# Nanobody mutations against basic phospholipase A2 PC17

The target is basic phospholipase A2 PC17 from *Laticauda laticaudata*.

Target sequence: NLIQFTYLIECANKGRRTSFNYADYGCYCGIGGSGTPVDKLDRCCKTHDECYAQAEKKGCYPKLTMYNYYCGEGGPYCNSKTECQRFVCDCDVRAADCFARYPYNNKNYNINTSKRCK

Starting nanobody, numbered sequentially along the chain: QWQLVESGGGLVQAGGSLRLSCTASGFTISDAIVGWYRQTAGNEREWVAAIEDDGRTLYADSVKGRFTISRDNAKNTVYLQMNSLKPEDTAVYYCAAILLYPGSTIPLGLYWGQGTPVTVSS

The two are predicted to dock like this:
């Protein structure tokens, strides 16, 4: 669920960034959900949004589904048994790893999505 | 300052009822996903119930049909109505809020309340 997602984000970033840093970034991280992603980090968020849409199509509840996960030396990973738990956990782990992989550009935080995300 | 304050815990006989409250200050509670958790001594916190920013609710199997989560936006408060209480429901109950921009799936932050103890005697 989204509470667990906040922990996965911190795990992948080794505590350097939290979910707050990604909550209003680009066109897809937080507010918005349209237009061309402004960078590779924003593409991570678009992919996560699409992953949640697929989970919902399967009858899962990605915001609320509890899953089993671990934060290890190599970052977050899933240890979930049911189809919904595995699918949702994989969405979140992939996003958290993606966020940690690509550069964070402060200029893309809190952009005017109504003008720039068409 | 952003805060969550729980209240309503106490001692109750098995079969009884309690209503827990979680009041937010510094932010609008309807912008958050709010969950109730509980913790017994020596155990990890267990998820109990949640209400989403759009008002959808979900319950752990152990409390379905007995507990009801609700939100009063005018009082900036989320409630957990606990009915048909059992000794197994004895725990410290915590509320947590995840703040979201409208329509977002990426949290702004996580806030925990201080906890309110509930004891259900047989």
């Amino acid at each position: 669920n989204l509470i667990q997602f906040t922990y996965l984000i911190e795990c992948a970033n080794k505590g350097r960034r939290t979910s707050f840093n990604y909550a209003d970034y680009g066109c897809y991280c937080g507010i918005g959900g349209s237009g061309t992603p402004v960078d590779k980090l924003d593409r991570c968020c678009k992919t996560h949004d699409e992953c949640y849409a697929q989970a919902e199509k399967k009858g899962c509840y990605p915001k609320l589904t509890m899953y089993n996960y671990y934060c290890g030396e190599g970052g977050p990973y899933c240890n979930s048994k049911t189809e919904c738990q595995r699918f949702v956990c994989d969405c979140d782990v992939r996003a958290a790893d993606c966020f940690a992989r690509y550069p964070y550009n402060n200029k893309n935080y809190n952009i005017n999505t109504s003008k720039r995300c068409k | 300052q952003w805060q969550l304050v729980e209240s309503g815990g106490g001692l109750v006989q098995a079969g009884g009822s309690l209503r827990l409250s979680c009041t937010a200050s510094g932010f609008t509670i309807s912008d958050a996903i709010v969950g109730w958790y509980r913790q017994t001594a020596g155990n990890e916190r267990e998820w109990v119930a949640a209400i989403e920013d759009d008002g959808r609710t979900l319950y752990a199997d152990s409390v379905k049909g007995r507990f009801t989560i609700s939100r009063d936006n005018a009082k900036n408060t989320v409630y957990l109505q606990m009915n048909s209480l059992k000794p197994e429901d004895t725990a410290v109950y915590y509320c947590a809020a995840i703040l979201l921009y409208p329509g977002s799936t990426i949290p702004l932050g996580l806030y925990w309340g201080q906890g309110t103890p509930v004891t259900v005697s047989s």

All structures and outcomes here are computed predictions, so real binding may differ.

## I33V

Q: Would I33V in the binder's CDR1 loosen its grip on the target?

A: No, the predicted grip stays about the same. Isoleucine only grazes target L2, K63 and L64, and valine grazes just L64, so there seems little to lose. The starting design remains the baseline.

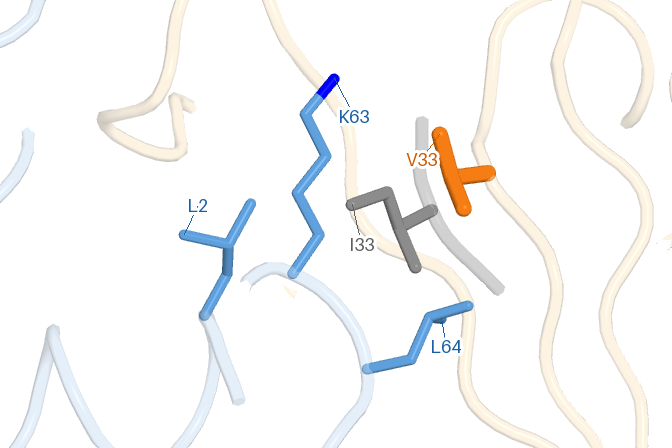
I33V near target L2, K63 and L64, with the old side chain gray, the new one orange and target residues blue. The close-ups each come from a single predicted structure, whose polar contacts are dashed; only those that persist from model to model count as bonds in the text.

## E52V

Q: What does E52V in CDR2 do to complex formation?

A: Complex formation is predicted to be disfavoured. Glutamate brushes target K63, whereas valine rests against target L64, and binder P107 loses contact with target T6. Removing a negative charge near a lysine may cost more than the new packing returns. The baseline stands.

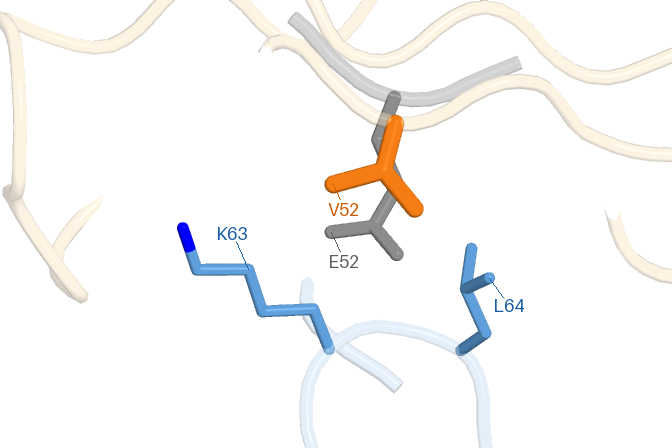
E52V with target K63 and L64.

## L58I

Q: After L58I in CDR2, how well does the nanobody bind?

A: Probably about as well as before. The side chain trades target L64 for target Y61, apparently an even exchange of hydrophobic contacts. The baseline keeps leucine.

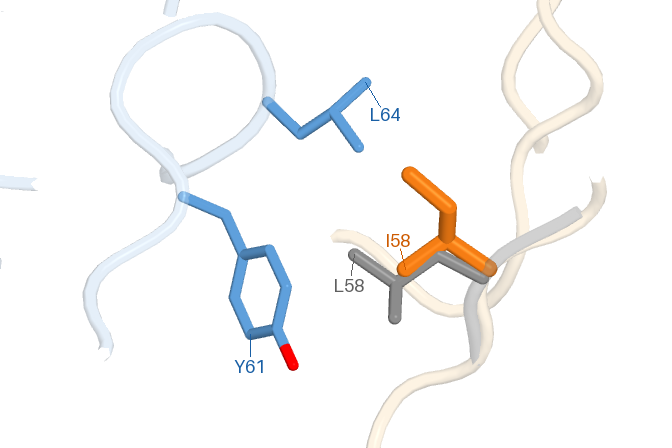
L58I with target Y61 and L64, the old binder overlaid on the new pose.

## I98P

Q: Which binds more strongly, the CDR3 mutant I98P or the baseline?

A: The baseline is predicted to, and it stays. Proline still meets target L2 and I3, but binder Y101 leaves target A23 and D24, and binder T105 loses its hydrogen bond to target D49. Although binder I106 gains target G30, proline's constrained backbone may distort the loop.

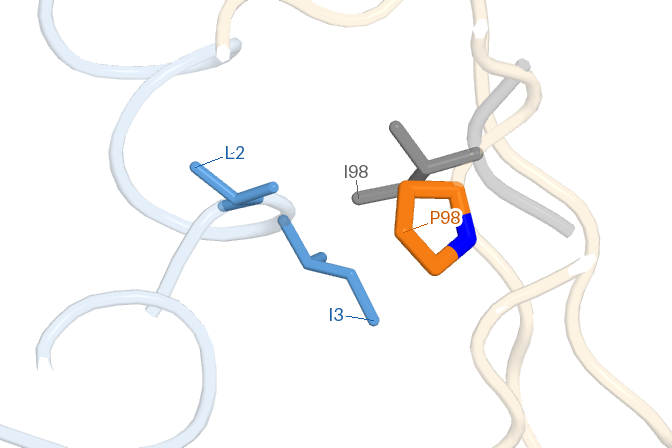
I98P with target L2 and I3.

## I98Y

Q: Could I98Y boost binding?

A: No, it is expected to reduce binding and is set aside. Isoleucine sits against target L2 and I3, while the tyrosine mutant cannot be placed reliably on the target. The ring may be too bulky, though there are no dependable contacts to confirm this.

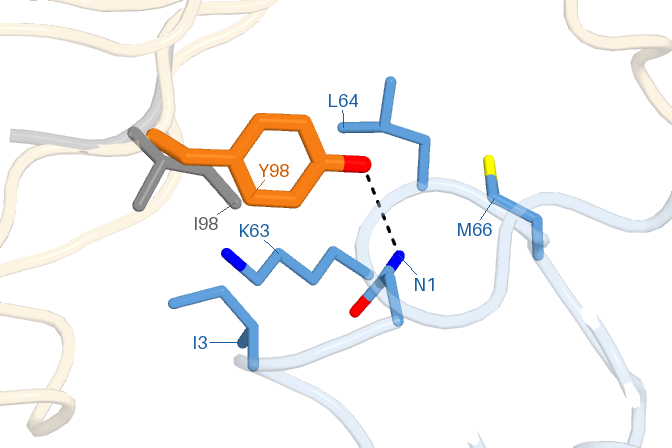
I98Y with target N1, I3, K63, L64 and M66, the old binder overlaid on the new pose.

## E52D

Q: Would the nanobody lose grip with E52D?

A: No, its predicted grip tightens, making this mutant the new baseline. Where glutamate only skims target K63, aspartate settles against target L64. Binder R56 gains a salt bridge to target E56, and binder P107 trades target T6 for F5. Valine also reaches L64 yet fares worse, so the benefit plausibly comes from combining a shorter side chain with a negative charge.

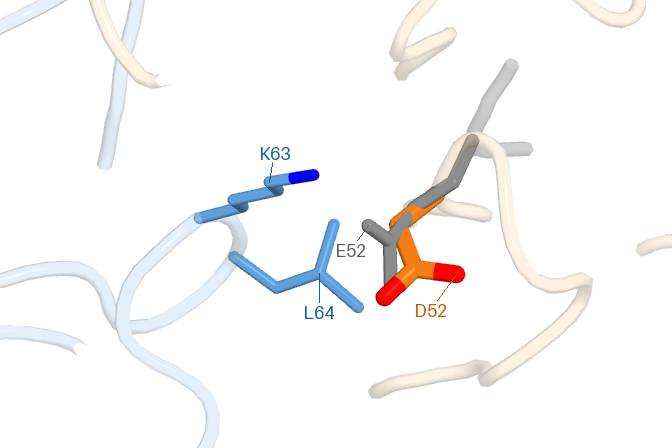
E52D with target K63 and L64.

## I106H

Q: How does I106H in CDR3 affect complex formation?

A: The complex is predicted to form less readily, so isoleucine stays. It nestles among target Y22, A23, C29, C45 and F99. Histidine keeps the cysteine contacts and hydrogen-bonds to target H48 and the G30 backbone, but gives up A23 and both aromatic rings.

Binder T105 also loses a hydrogen bond to target H48, and binder P107 lets go of target L2 and S19 while regaining T6. New polar bonds seem a poor substitute for filling this hydrophobic pocket.

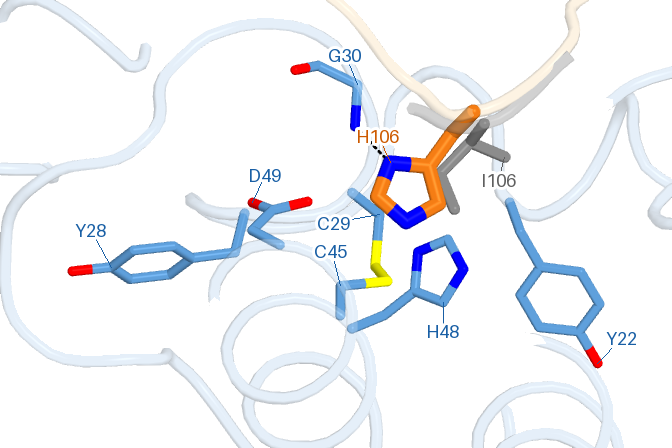
I106H with target residues including Y22, C29, G30, C45 and H48.

## Y101R

Q: How well does the nanobody bind with Y101R in CDR3?

A: Probably less well, and the baseline is unchanged. Tyrosine lies against target A23, D24 and I31. Arginine adds a salt bridge to D24 but loses A23. Despite some gains elsewhere, the links from binder R56 to target E56 and from binder T105 to target H48 also break. The flat aromatic ring may suit this surface better than a flexible, charged chain.

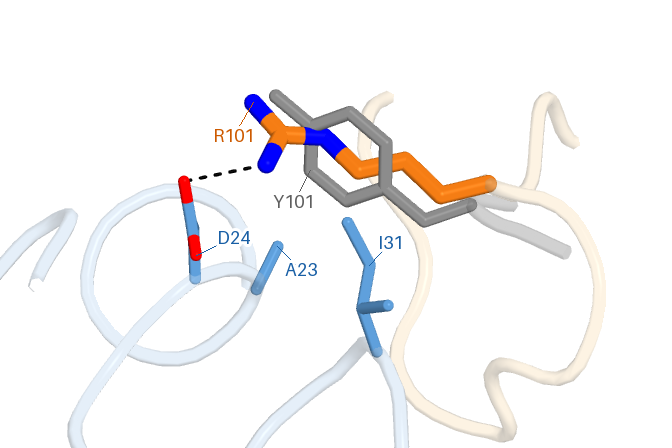
Y101R with target A23, D24 and I31.

## D52F and S104H

Q: How does a mutant with D52F in CDR2 and S104H in CDR3 rank against the baseline?

A: The baseline is predicted to bind far more strongly, so neither mutation is kept. Beforehand, binder D52 touches target L64 and binder S104 touches target G30. Afterwards, no trustworthy arrangement of the complex emerges. Both mutations add bulk and one removes a charge, but their effects cannot be separated.

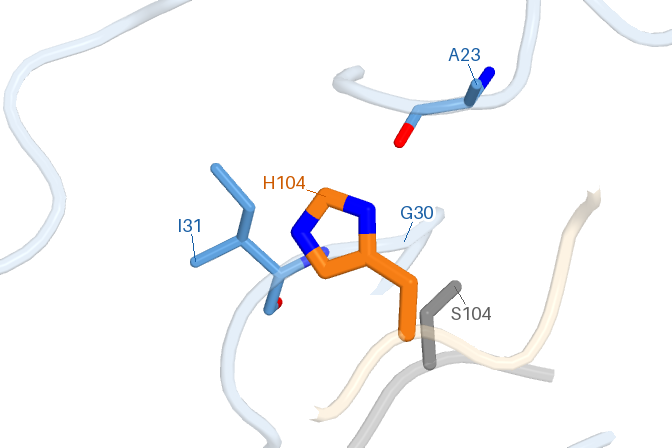
S104H with target A23, G30 and I31.

## I33M and L110R

Q: Could I33M in CDR1 and L110R in CDR3 together strengthen binding?

A: Yes, stronger binding is expected, and both enter the baseline. Binder I33 contacts target K63, whereas methionine reaches target L2, I3 and L64. Binder L110 rests on target I3 and Y7. Arginine leaves I3 but keeps Y7, hydrogen-bonds to target T6 and Y7, and forms a salt bridge with target E10. That looks like a good chemical match, though this mutant alone cannot apportion the credit.

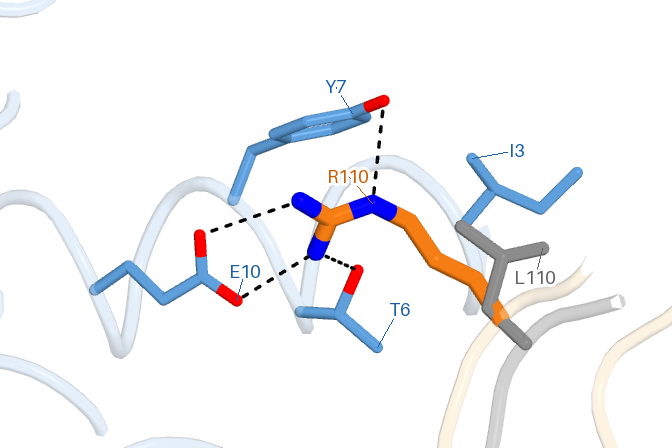
L110R with target I3, T6, Y7 and E10.

## M33V

Q: Would M33V weaken the nanobody's hold?

A: No, its modelled hold tightens slightly, and valine is carried forward. It touches target K63 in place of methionine's L2, I3 and L64, while binder I106 picks up target F5. The contacts do not clearly explain the small gain, but methionine's reach appears dispensable.

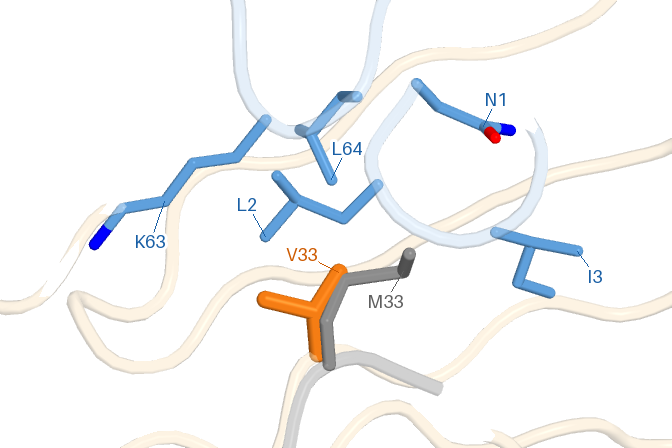
M33V with target N1, L2, I3, K63 and L64.

## L58Y

Q: What happens to complex formation with L58Y?

A: It is predicted to be less favourable, so leucine remains. Both side chains contact target Y61 and L64. Binder W112 gains a hydrogen bond to target Y7, but binder V33, R56 and I106 lose target K63, E56 and F5, respectively. Since isoleucine is tolerated here, the larger ring may be nudging the nanobody out of position.

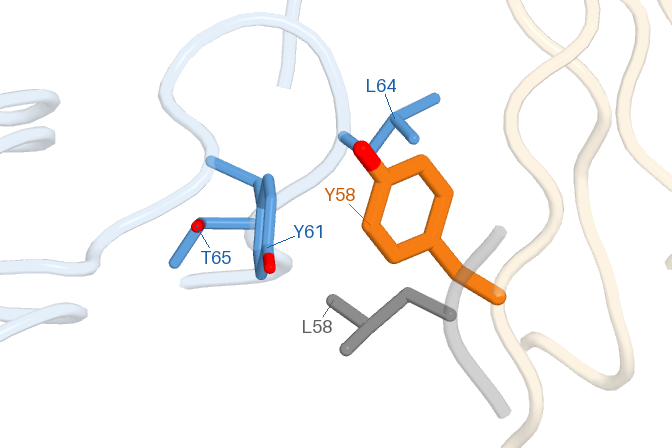
L58Y with target Y61, L64 and T65.

## R56V and R110L

Q: After R56V in CDR2 and R110L in CDR3, how well does the nanobody bind?

A: Probably less well, and the baseline keeps both arginines. Binder V56 leans on target Y61 and binder L110 on target I3. Gone are the salt bridges to target E56 and E10 and the hydrogen bonds to target T6 and Y7. Either mutation could account for the decline.

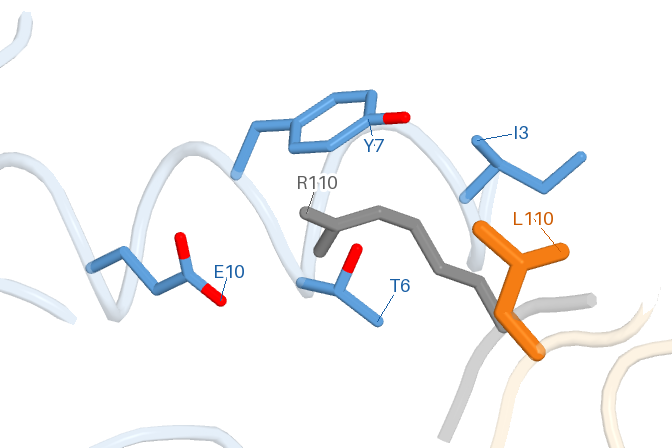
R110L from the double mutant, with target I3, T6, Y7 and E10.

## R110L

Q: Which binds more strongly, the mutant with R110L alone or the baseline?

A: The baseline has the stronger predicted binding and is retained. Leucine touches target I3 and Y7 but cannot reproduce arginine's polar bonds to target T6, Y7 and E10. This isolates position 110 and suggests that arginine contributes to the earlier gain from I33M with L110R.

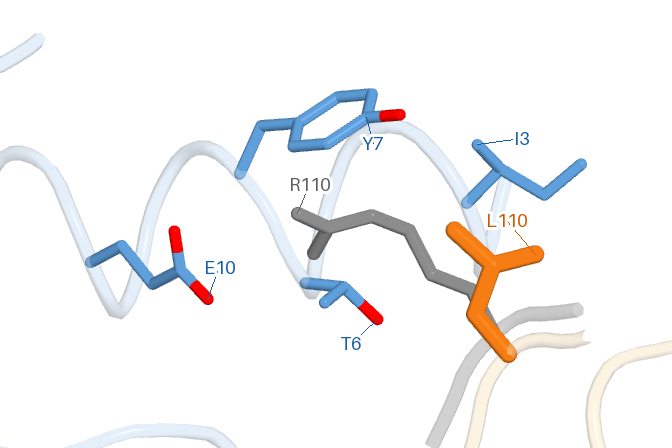
R110L with target I3, T6, Y7 and E10.

## I98A

Q: Could I98A improve binding?

A: Yes, binding is predicted to improve, and alanine joins the baseline. It contacts target L2 and I3, as isoleucine does. Binder D52 gains target K63, and binder W112 hydrogen-bonds to target Y7, although binder Y37 loses target I3 and binder I106 and P107 lose target F5. Given the proline and tyrosine results, this position may prefer a small residue that leaves the backbone unstrained.

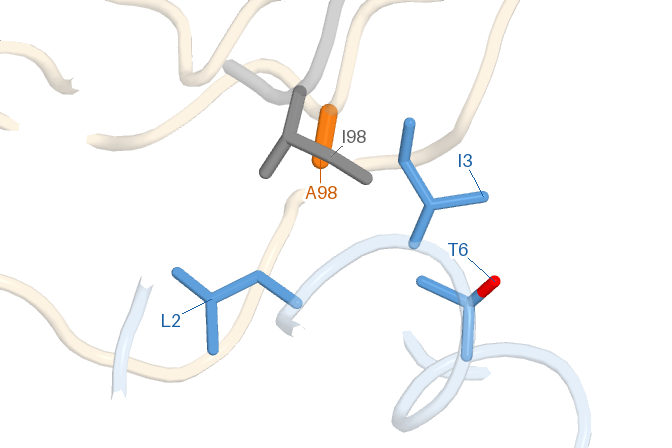
I98A with target L2, I3 and T6.

## What this target wants from a binder

The best design overall carries I33V, E52D, I98A and L110R, and its predicted binding is far better than that of the starting nanobody.

Final sequence: QWQLVESGGGLVQAGGSLRLSCTASGFTISDAVVGWYRQTAGNEREWVAAIDDDGRTLYADSVKGRFTISRDNAKNTVYLQMNSLKPEDTAVYYCAAALLYPGSTIPLGRYWGQGTPVTVSS

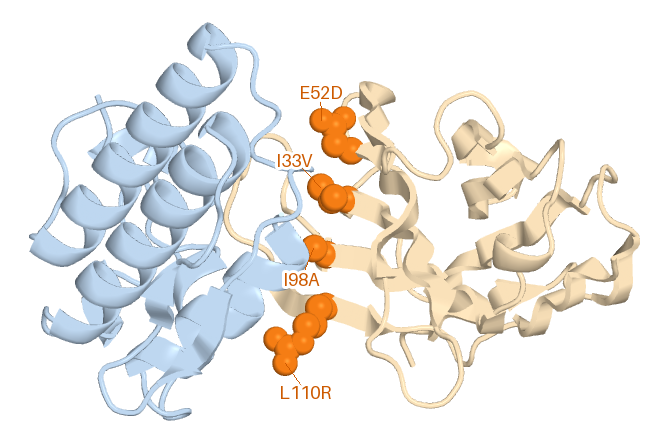
The final complex, with the target pale blue, the binder pale orange and side chains that differ from the start as orange spheres.

The predictions favour a CDR3 that fills the target's hydrophobic pocket. Binder I106 sits among target Y22, A23, C29, C45 and F99, while aromatic binder Y101 covers target A23 and I31. Binder T105, P107 and L108 add contacts, though no mutant tests them. Position 98 does best with a small alanine against target L2 and I3, and position 110 with an arginine reaching target T6, Y7 and E10.

In CDR2, the predictions favour a short acidic residue at 52, beside binder D53 and D54, which form salt bridges with target K63. Binder R56 pairs with target E56. Modest aliphatic side chains suit binder position 58 and, in CDR1, position 33.

The predictions argue against proline or tyrosine at binder position 98, histidine at 106, arginine at 101, tyrosine at 58, valine at 52, leucine at 110, and D52F combined with S104H. A new polar bond appears worthwhile only when the surrounding packing survives.